# Nanobody mutations against a DUF1573 domain-containing protein

The target is a DUF1573 domain-containing protein from Bacteroidales, possibly a single domain of it: MKHLMLLLSVFFISIATCGAKKQDNNGTPDILFEEVSHDFGRIPEKGGNVTHDFYFTNTGTAPLVIVTVSASCGCTTPKFTEKPIAPGKREKISITYSPNQRPGEFSKNAYVRTNIKGPNKKITLKIKGFVVPANK

The starting nanobody, numbered sequentially along its chain: QLQLVESGGGLVQPGGSLRLSCEASGFTFSISIMAWYRQAPGKQRELVAFITSDGTTNYADSVKGRFTISRDNAKNTVYLQMNSLRPEDTAIYYCAKAGNDPDGEYTYYWGKGTPVTVSS

Backbone model:
């Protein structure tokens, strides 16, 4: 491996590019969620949809991308930005649940895929609650 | 073995101050994001503040301007300076590190917590 060549390429940083990161030309996105679970409590069957926003921050050094958010059923609709999220920026994934014609307890997962590489990339967002039947 | 040990909690009057400490071991502290969470009786655990490895900080709206998170990488310690304390700040405060469990699932590693009571 050519470790001597890496030392020479580090000296390129001094020639022109303040703010260029030659030492870390492989910056990494990272993510911190403020929460990964939400309990809607008791919600009326006929009260319309409910939405919770799961806020997170790109705590890495490269742009973070939410690639997909997969819901476990059609009752659950994720929304998220497809634009890259800059380092230090806070964003959200919105999860909407439809209680109509679904009385009783619910517990639903949304699976988040990002551009964060490696084996540690499984993120599950959870919502739960109880749908109060409209007719007695 | 990953350990997070909080200290500095206690009983304090409204308007008072406390400084919480969390000593960490069993992982590379200097490259890790560290956070404080709190859980009041009957409530869900909530994020209070986090600090990245390069020192970027973030705060919950309810504590902005009153609380300051900091870190000392030489001591593997993260701090929470809490000023202008209010009764609604009463909670158990937890030091946290985000990471992954052995199956690769995003999770949190928690300390035991340090109780803070703000009461006259």
């Amino acid at each position: 491996m050519k470790h001597l060549m890496l030392l020479l390429s580090v000296f390129f940083i001094s020639i022109a590019t303040c703010g260029a990161k030659k030492q870390d030309n492989n910056g990494t996105p990272d993510i911190l969620f403020e929460e990964v679970s939400h309990d809607f409590g008791r919600i009326p069957e006929k009260g319309g949809n409910v939405t919770h926003d799961f806020y997170f921050t790109n705590t890495g050094t490269a742009p973070l991308v939410i690639v997909t958010v997969s819901a476990s059923c059609g009752c659950t609709t994720p929304k998220f930005t497809e634009k890259p999220i800059a380092p230090g920026k806070r964003e959200k994934i919105s999860i909407t649940y439809s209680p109509n014609q679904r009385p009783g307890e619910f517990s639903k997962n949304a699976y988040v895929r990002t551009n964060i590489k490696g084996p540690n990339k499984k993120i599950t967002l959870k919502i739960k609650g109880f749908v109060v039947p409209a007719n007695k | 073995q990953l350990q997070l040990v909080e200290s500095g909690g206690g009983l304090v009057q409204p308007g008072g101050s406390l400084r919480l400490s969390c000593e960490a071991s069993g992982f590379t502290f200097s490259i890790s994001i560290m956070a404080w969470y709190r859980q009041a009786p009957g409530k869900q655990r909530e994020l209070v503040a986090f600090i990245t490895s390069d020192g970027t900080t973030n705060y919950a709206d309810s504590v902005k301007g009153r609380f300051t998170i900091s870190r000392d990488n030489a001591k593997n310690t993260v701090y929470l300076q809490m000023n202008s304390l209010r009764p609604e700040d009463t909670a158990i405060y937890y030091c946290a590190k985000a990471g992954n469990d052995p199956d690769g699932e995003y999770t949190y590693y928690w300390g035991k917590g340090t109780p803070v009571t703000v009461s006259s």

All structures and outcomes here are computed, not measured.

## Isoleucine 33 to leucine

The starting nanobody is our template, the best design so far. Its Ile33, in CDR1, rests against target Thr59. With leucine there, would the complex be more or less stable?

Less stable, by prediction. No reliable pose emerges, which suggests that side-chain shape matters here.

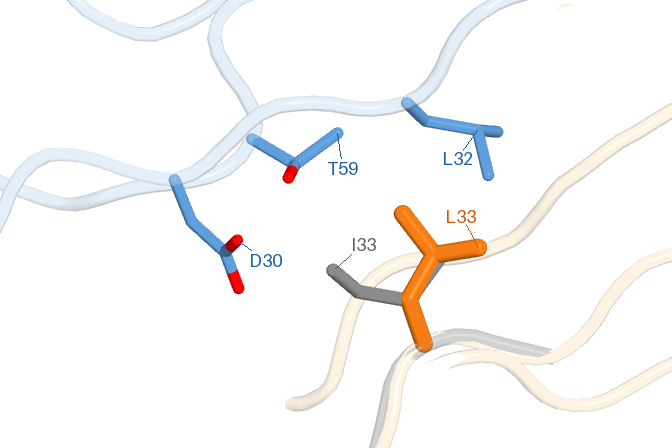
Isoleucine 33 (gray) to leucine (orange), overlaid on the template's pose, with target Asp30, Leu32 and Thr59 in blue. Throughout, dashed lines are the polar contacts of just the one model drawn; a bond that most other predictions lack is treated as absent in the text.

## Alanine 98 to proline

Ala98, in CDR3, just grazes target Leu32. Is proline predicted to improve on the template?

No, the two are roughly equal, and alanine stays. Proline sits more fully against Leu32, but that contact apparently adds little.

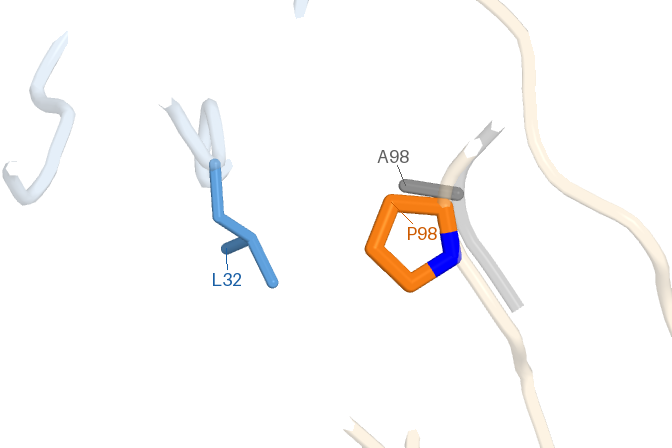
Alanine 98 to proline, beside target Leu32.

## Glutamate 105 to tyrosine

Glu105, in CDR3, lies against target Lys122 and hydrogen-bonds to the backbone and side chain of target Thr124. How does a tyrosine variant stack up against the template?

Far behind on predicted binding, with no dependable pose. A bulky, neutral ring probably cannot reproduce the carboxylate's bonds.

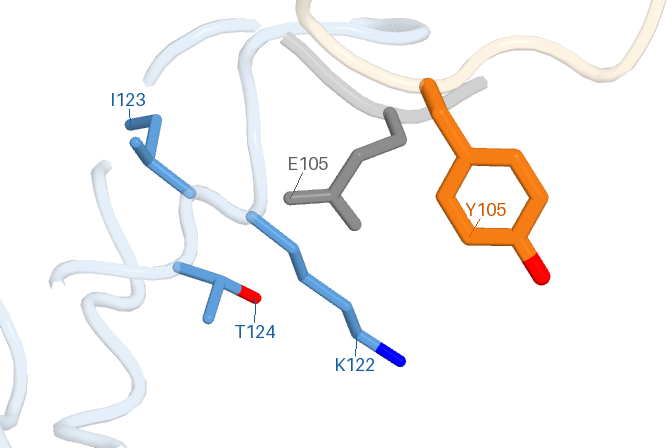
Glutamate 105 to tyrosine, with target Lys122, Ile123 and Thr124.

## Glutamate 105 to glutamine

Glutamine keeps the length that lets Glu105 reach target Thr124. Is this variant predicted to bind more strongly?

No, it appears to bind far more weakly, and its placement is uncertain. Since the shapes are so alike, the negative charge near target Lys122, or the paired acceptor oxygens, may be what counts.

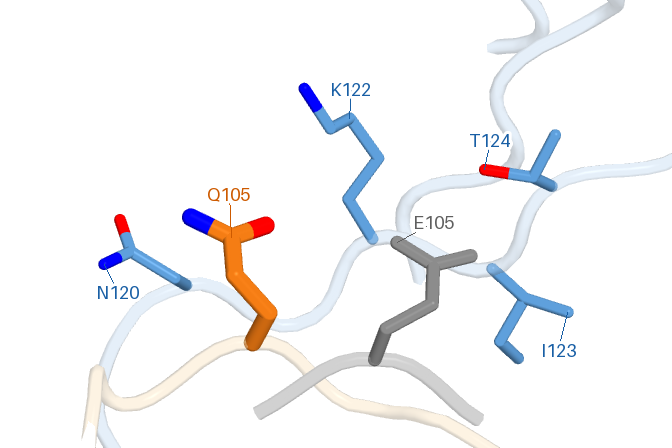
Glutamate 105 to glutamine, with target Asn120, Lys122, Ile123 and Thr124.

## Glycine 104 to proline

Gly104, in CDR3, forms a backbone-to-backbone hydrogen bond with target Lys122. In what direction, if any, would proline move binding?

Sharply downward, the prediction says, leaving no convincing pose. Proline lacks an amide hydrogen and restricts the backbone, so it may forbid a conformation that glycine allows.

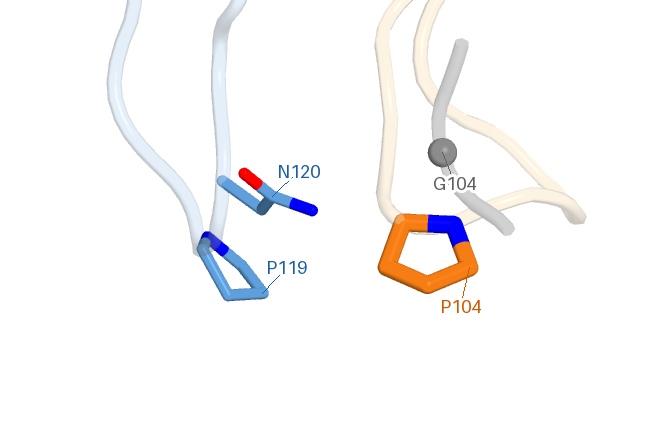
Glycine 104 to proline, near target Pro119 and Asn120.

## Tyrosine 106 to isoleucine

Tyr106, in CDR3, nestles against target Phe33, Val36 and Ile123. Its hydroxyl bonds to the target backbone at Phe33, and its main chain does so at Lys122. Would isoleucine make the complex more or less stable?

Much less stable, as modelled. The variant cannot be placed reliably, plausibly because isoleucine has neither the ring nor the hydroxyl.

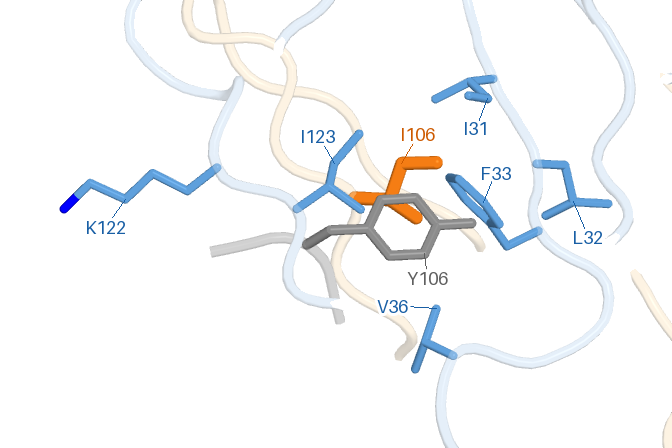
Tyrosine 106 to isoleucine, overlaid on the template's pose near target Phe33, Val36 and Ile123.

## Tyrosine 106 to phenylalanine

Phenylalanine keeps Tyr106's ring and removes the hydroxyl that bonds to target Phe33. Is it expected to be an improvement?

No, it is a large step backward, without a trustworthy pose. Only the hydroxyl differs, which points to its hydrogen bond as an anchor.

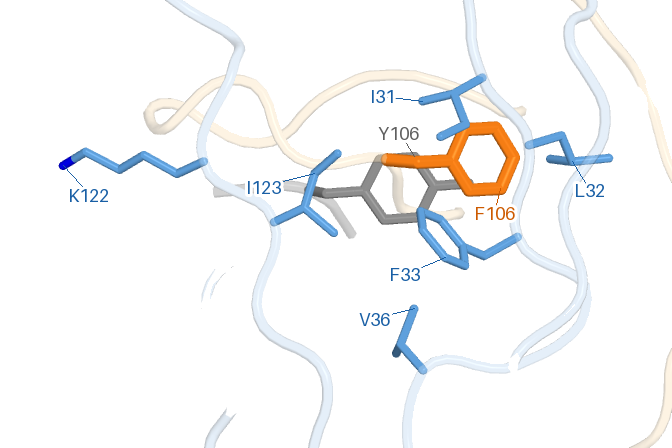
Tyrosine 106 to phenylalanine, overlaid on the template's pose near target Phe33, Val36 and Ile123.

## Isoleucine 33 to glycine

Glycine removes the side chain with which binder Ile33 meets target Thr59. How does this variant compare with the template?

It falls behind on computed binding, and its pose is unresolved. Together with leucine, this suggests that isoleucine's particular branched shape suits the spot.

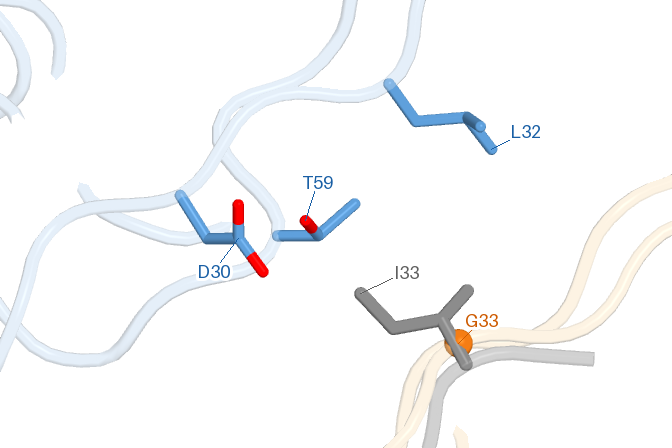
Isoleucine 33 to glycine, with target Asp30, Leu32 and Thr59.

## Tyrosine 106 to tryptophan

Tryptophan puts a larger ring where Tyr106 meets target Phe33, Val36 and Ile123. Is it predicted to bind more strongly?

No, far more weakly, with no clear pose. Like isoleucine and phenylalanine, it lacks the hydroxyl, and extra aromatic surface seems no substitute.

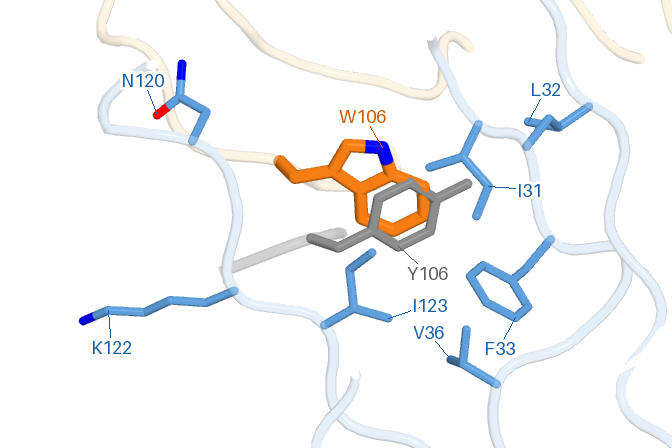
Tyrosine 106 to tryptophan, overlaid on the template's pose near target Phe33, Val36 and Ile123.

## Phenylalanine 50 to threonine

Phe50, in CDR2, covers target Leu32, Thr57 and Thr59. Which way, if at all, would threonine move binding?

Steeply downward, by prediction, and the nanobody finds no assured position. Small, polar threonine probably leaves this patch uncovered. The template remains the starting design.

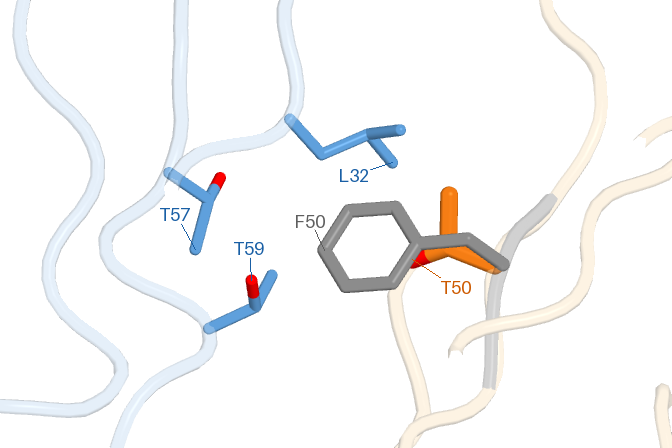
Phenylalanine 50 to threonine, overlaid on the template's pose with target Leu32, Thr57 and Thr59.

## Threonine 56 to arginine

Thr56, in CDR2, has no consistent contact with the target. If arginine went in, would the complex be more or less stable?

More stable, as computed, so this variant becomes the template. Arg56 hydrogen-bonds to the backbone of target Thr59 and Gly60, likely because its long side chain reaches loop carbonyls that threonine cannot. Elsewhere, binder Tyr108 gains packing against target Phe33.

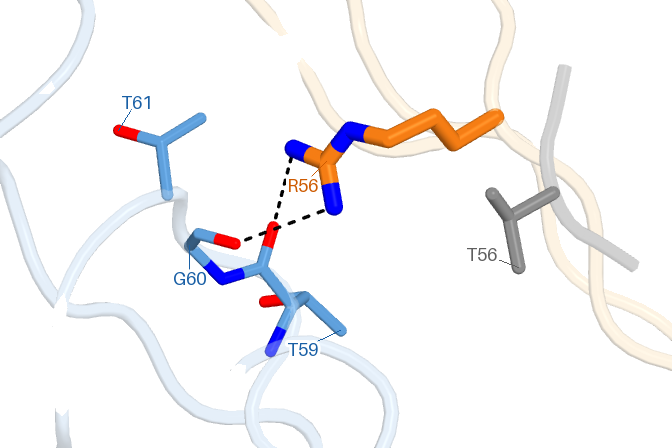
Threonine 56 to arginine, with target Thr59, Gly60 and Thr61.

## Glutamate 105 to serine

In the new template, Glu105 still hydrogen-bonds to target Thr124. Is serine a predicted improvement?

No, a step backward. Serine loses those bonds and only brushes target Asn120, while binder Tyr106 trades its packing against target Phe33 and Val36 for Ile31. All three replacements tried are neutral, consistent with a need for the carboxylate, though the contacts do not explain why serine costs less.

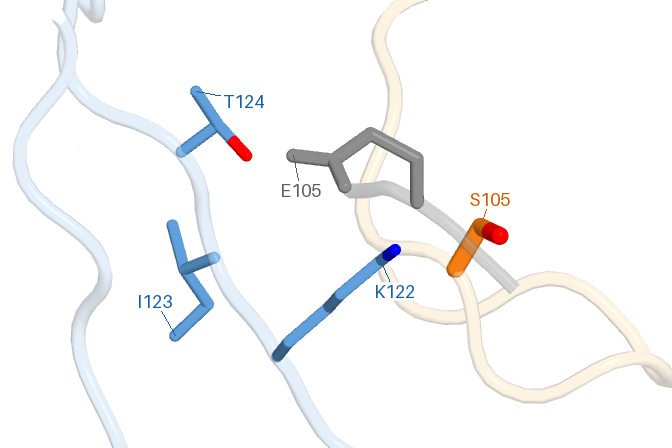
Glutamate 105 to serine, with target Lys122, Ile123 and Thr124.

## Glycine 104 to aspartate

In this template, Gly104 only skims target Asn120, Lys121 and Lys122. How does an aspartate variant measure up?

Far behind on predicted binding, with no credible pose despite the nearby lysines. As with proline, the loop may need glycine's small size or backbone freedom.

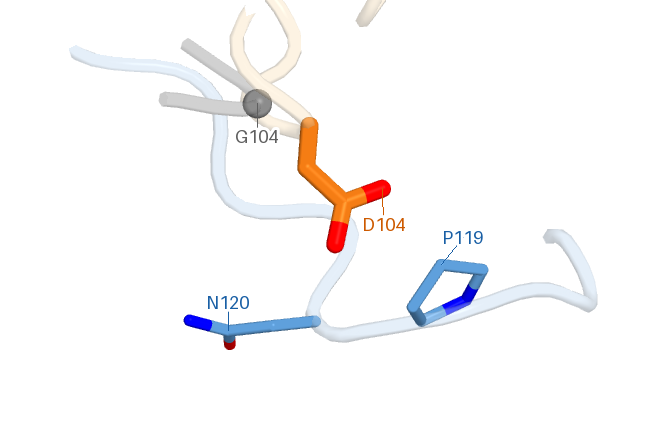
Glycine 104 to aspartate, near target Pro119 and Asn120.

## Tyrosine 108 to phenylalanine

Tyr108, in CDR3, leans on target Phe33 and Val36 and hydrogen-bonds to the Phe33 backbone. Is the phenylalanine variant predicted to bind more strongly?

Yes, it appears to, and the mutation joins Arg56 in the template. Phe108 gives up the hydrogen bond, keeps the packing and also reaches target Leu32. This hydrophobic patch may prefer a plain ring, whereas the same mutation at binder position 106 is very costly.

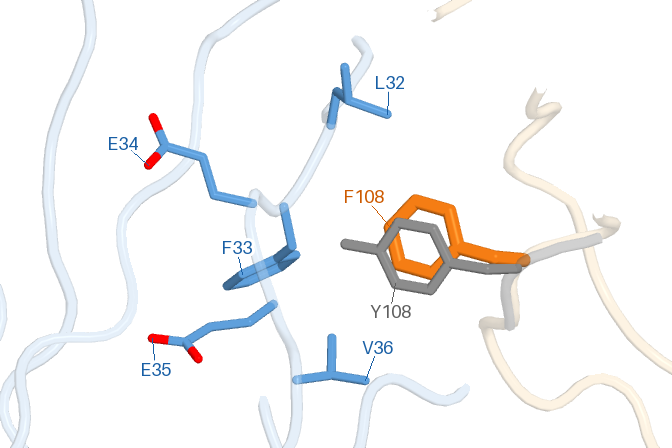
Tyrosine 108 to phenylalanine, with target Leu32 through Val36.

## Asparagine 100 to tyrosine

Asn100, in CDR3, makes only glancing contact with target Asn120, Lys121 and Lys122. In what direction, if any, would tyrosine move binding?

Upward, by prediction, and the mutation is kept. Tyr100 settles against target Lys121, perhaps laying its ring along the lysine's hydrocarbon stem. Binder Tyr106 also gains a hydrogen bond to the backbone of target Ile31, which may contribute.

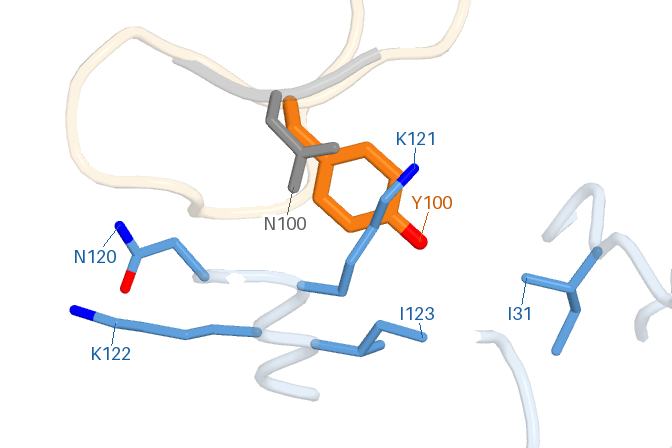
Asparagine 100 to tyrosine, with target Ile31 and Asn120 through Ile123.

## What this target wants from a binder

The best design combines threonine 56 to arginine, tyrosine 108 to phenylalanine and asparagine 100 to tyrosine. It is predicted to bind far better than the start, with a confidently modelled interface.

Its sequence: QLQLVESGGGLVQPGGSLRLSCEASGFTFSISIMAWYRQAPGKQRELVAFITSDGRTNYADSVKGRFTISRDNAKNTVYLQMNSLRPEDTAIYYCAKAGYDPDGEYTFYWGKGTPVTVSS

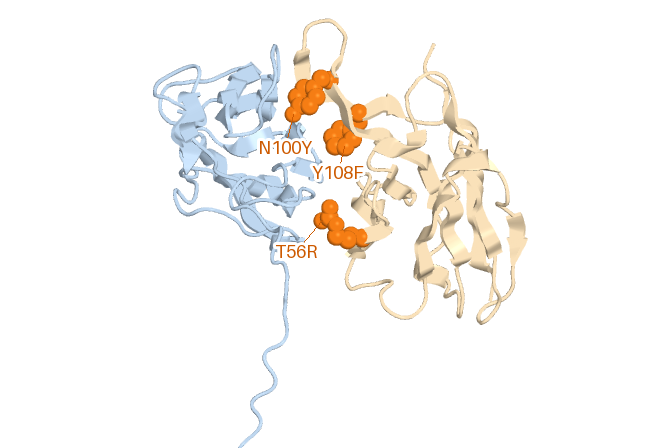
The final complex, with the target in pale blue, the nanobody in pale orange and the mutated side chains as orange spheres.

The predictions favor a CDR3 built around Gly104, Glu105 and Tyr106, which meet the target strand from Lys122 to Thr124. Position 104 seems to need glycine's compactness or freedom, 105 a carboxylate, and 106 a ring whose hydroxyl reaches the backbone of target Phe33. Around target Thr59, they favor aromatic Phe50 and branched Ile33 on the binder. Framework Tyr37 and Leu47 also contact target Glu34, but no variant tests them.

Predicted gains come from a long hydrogen-bond donor at binder position 56, a plain aromatic ring at 108, and a tyrosine at 100 against target Lys121. The same predictions argue against neutralizing Glu105, replacing Gly104, shrinking Phe50, reshaping Ile33 or swapping Tyr106, even for another aromatic residue.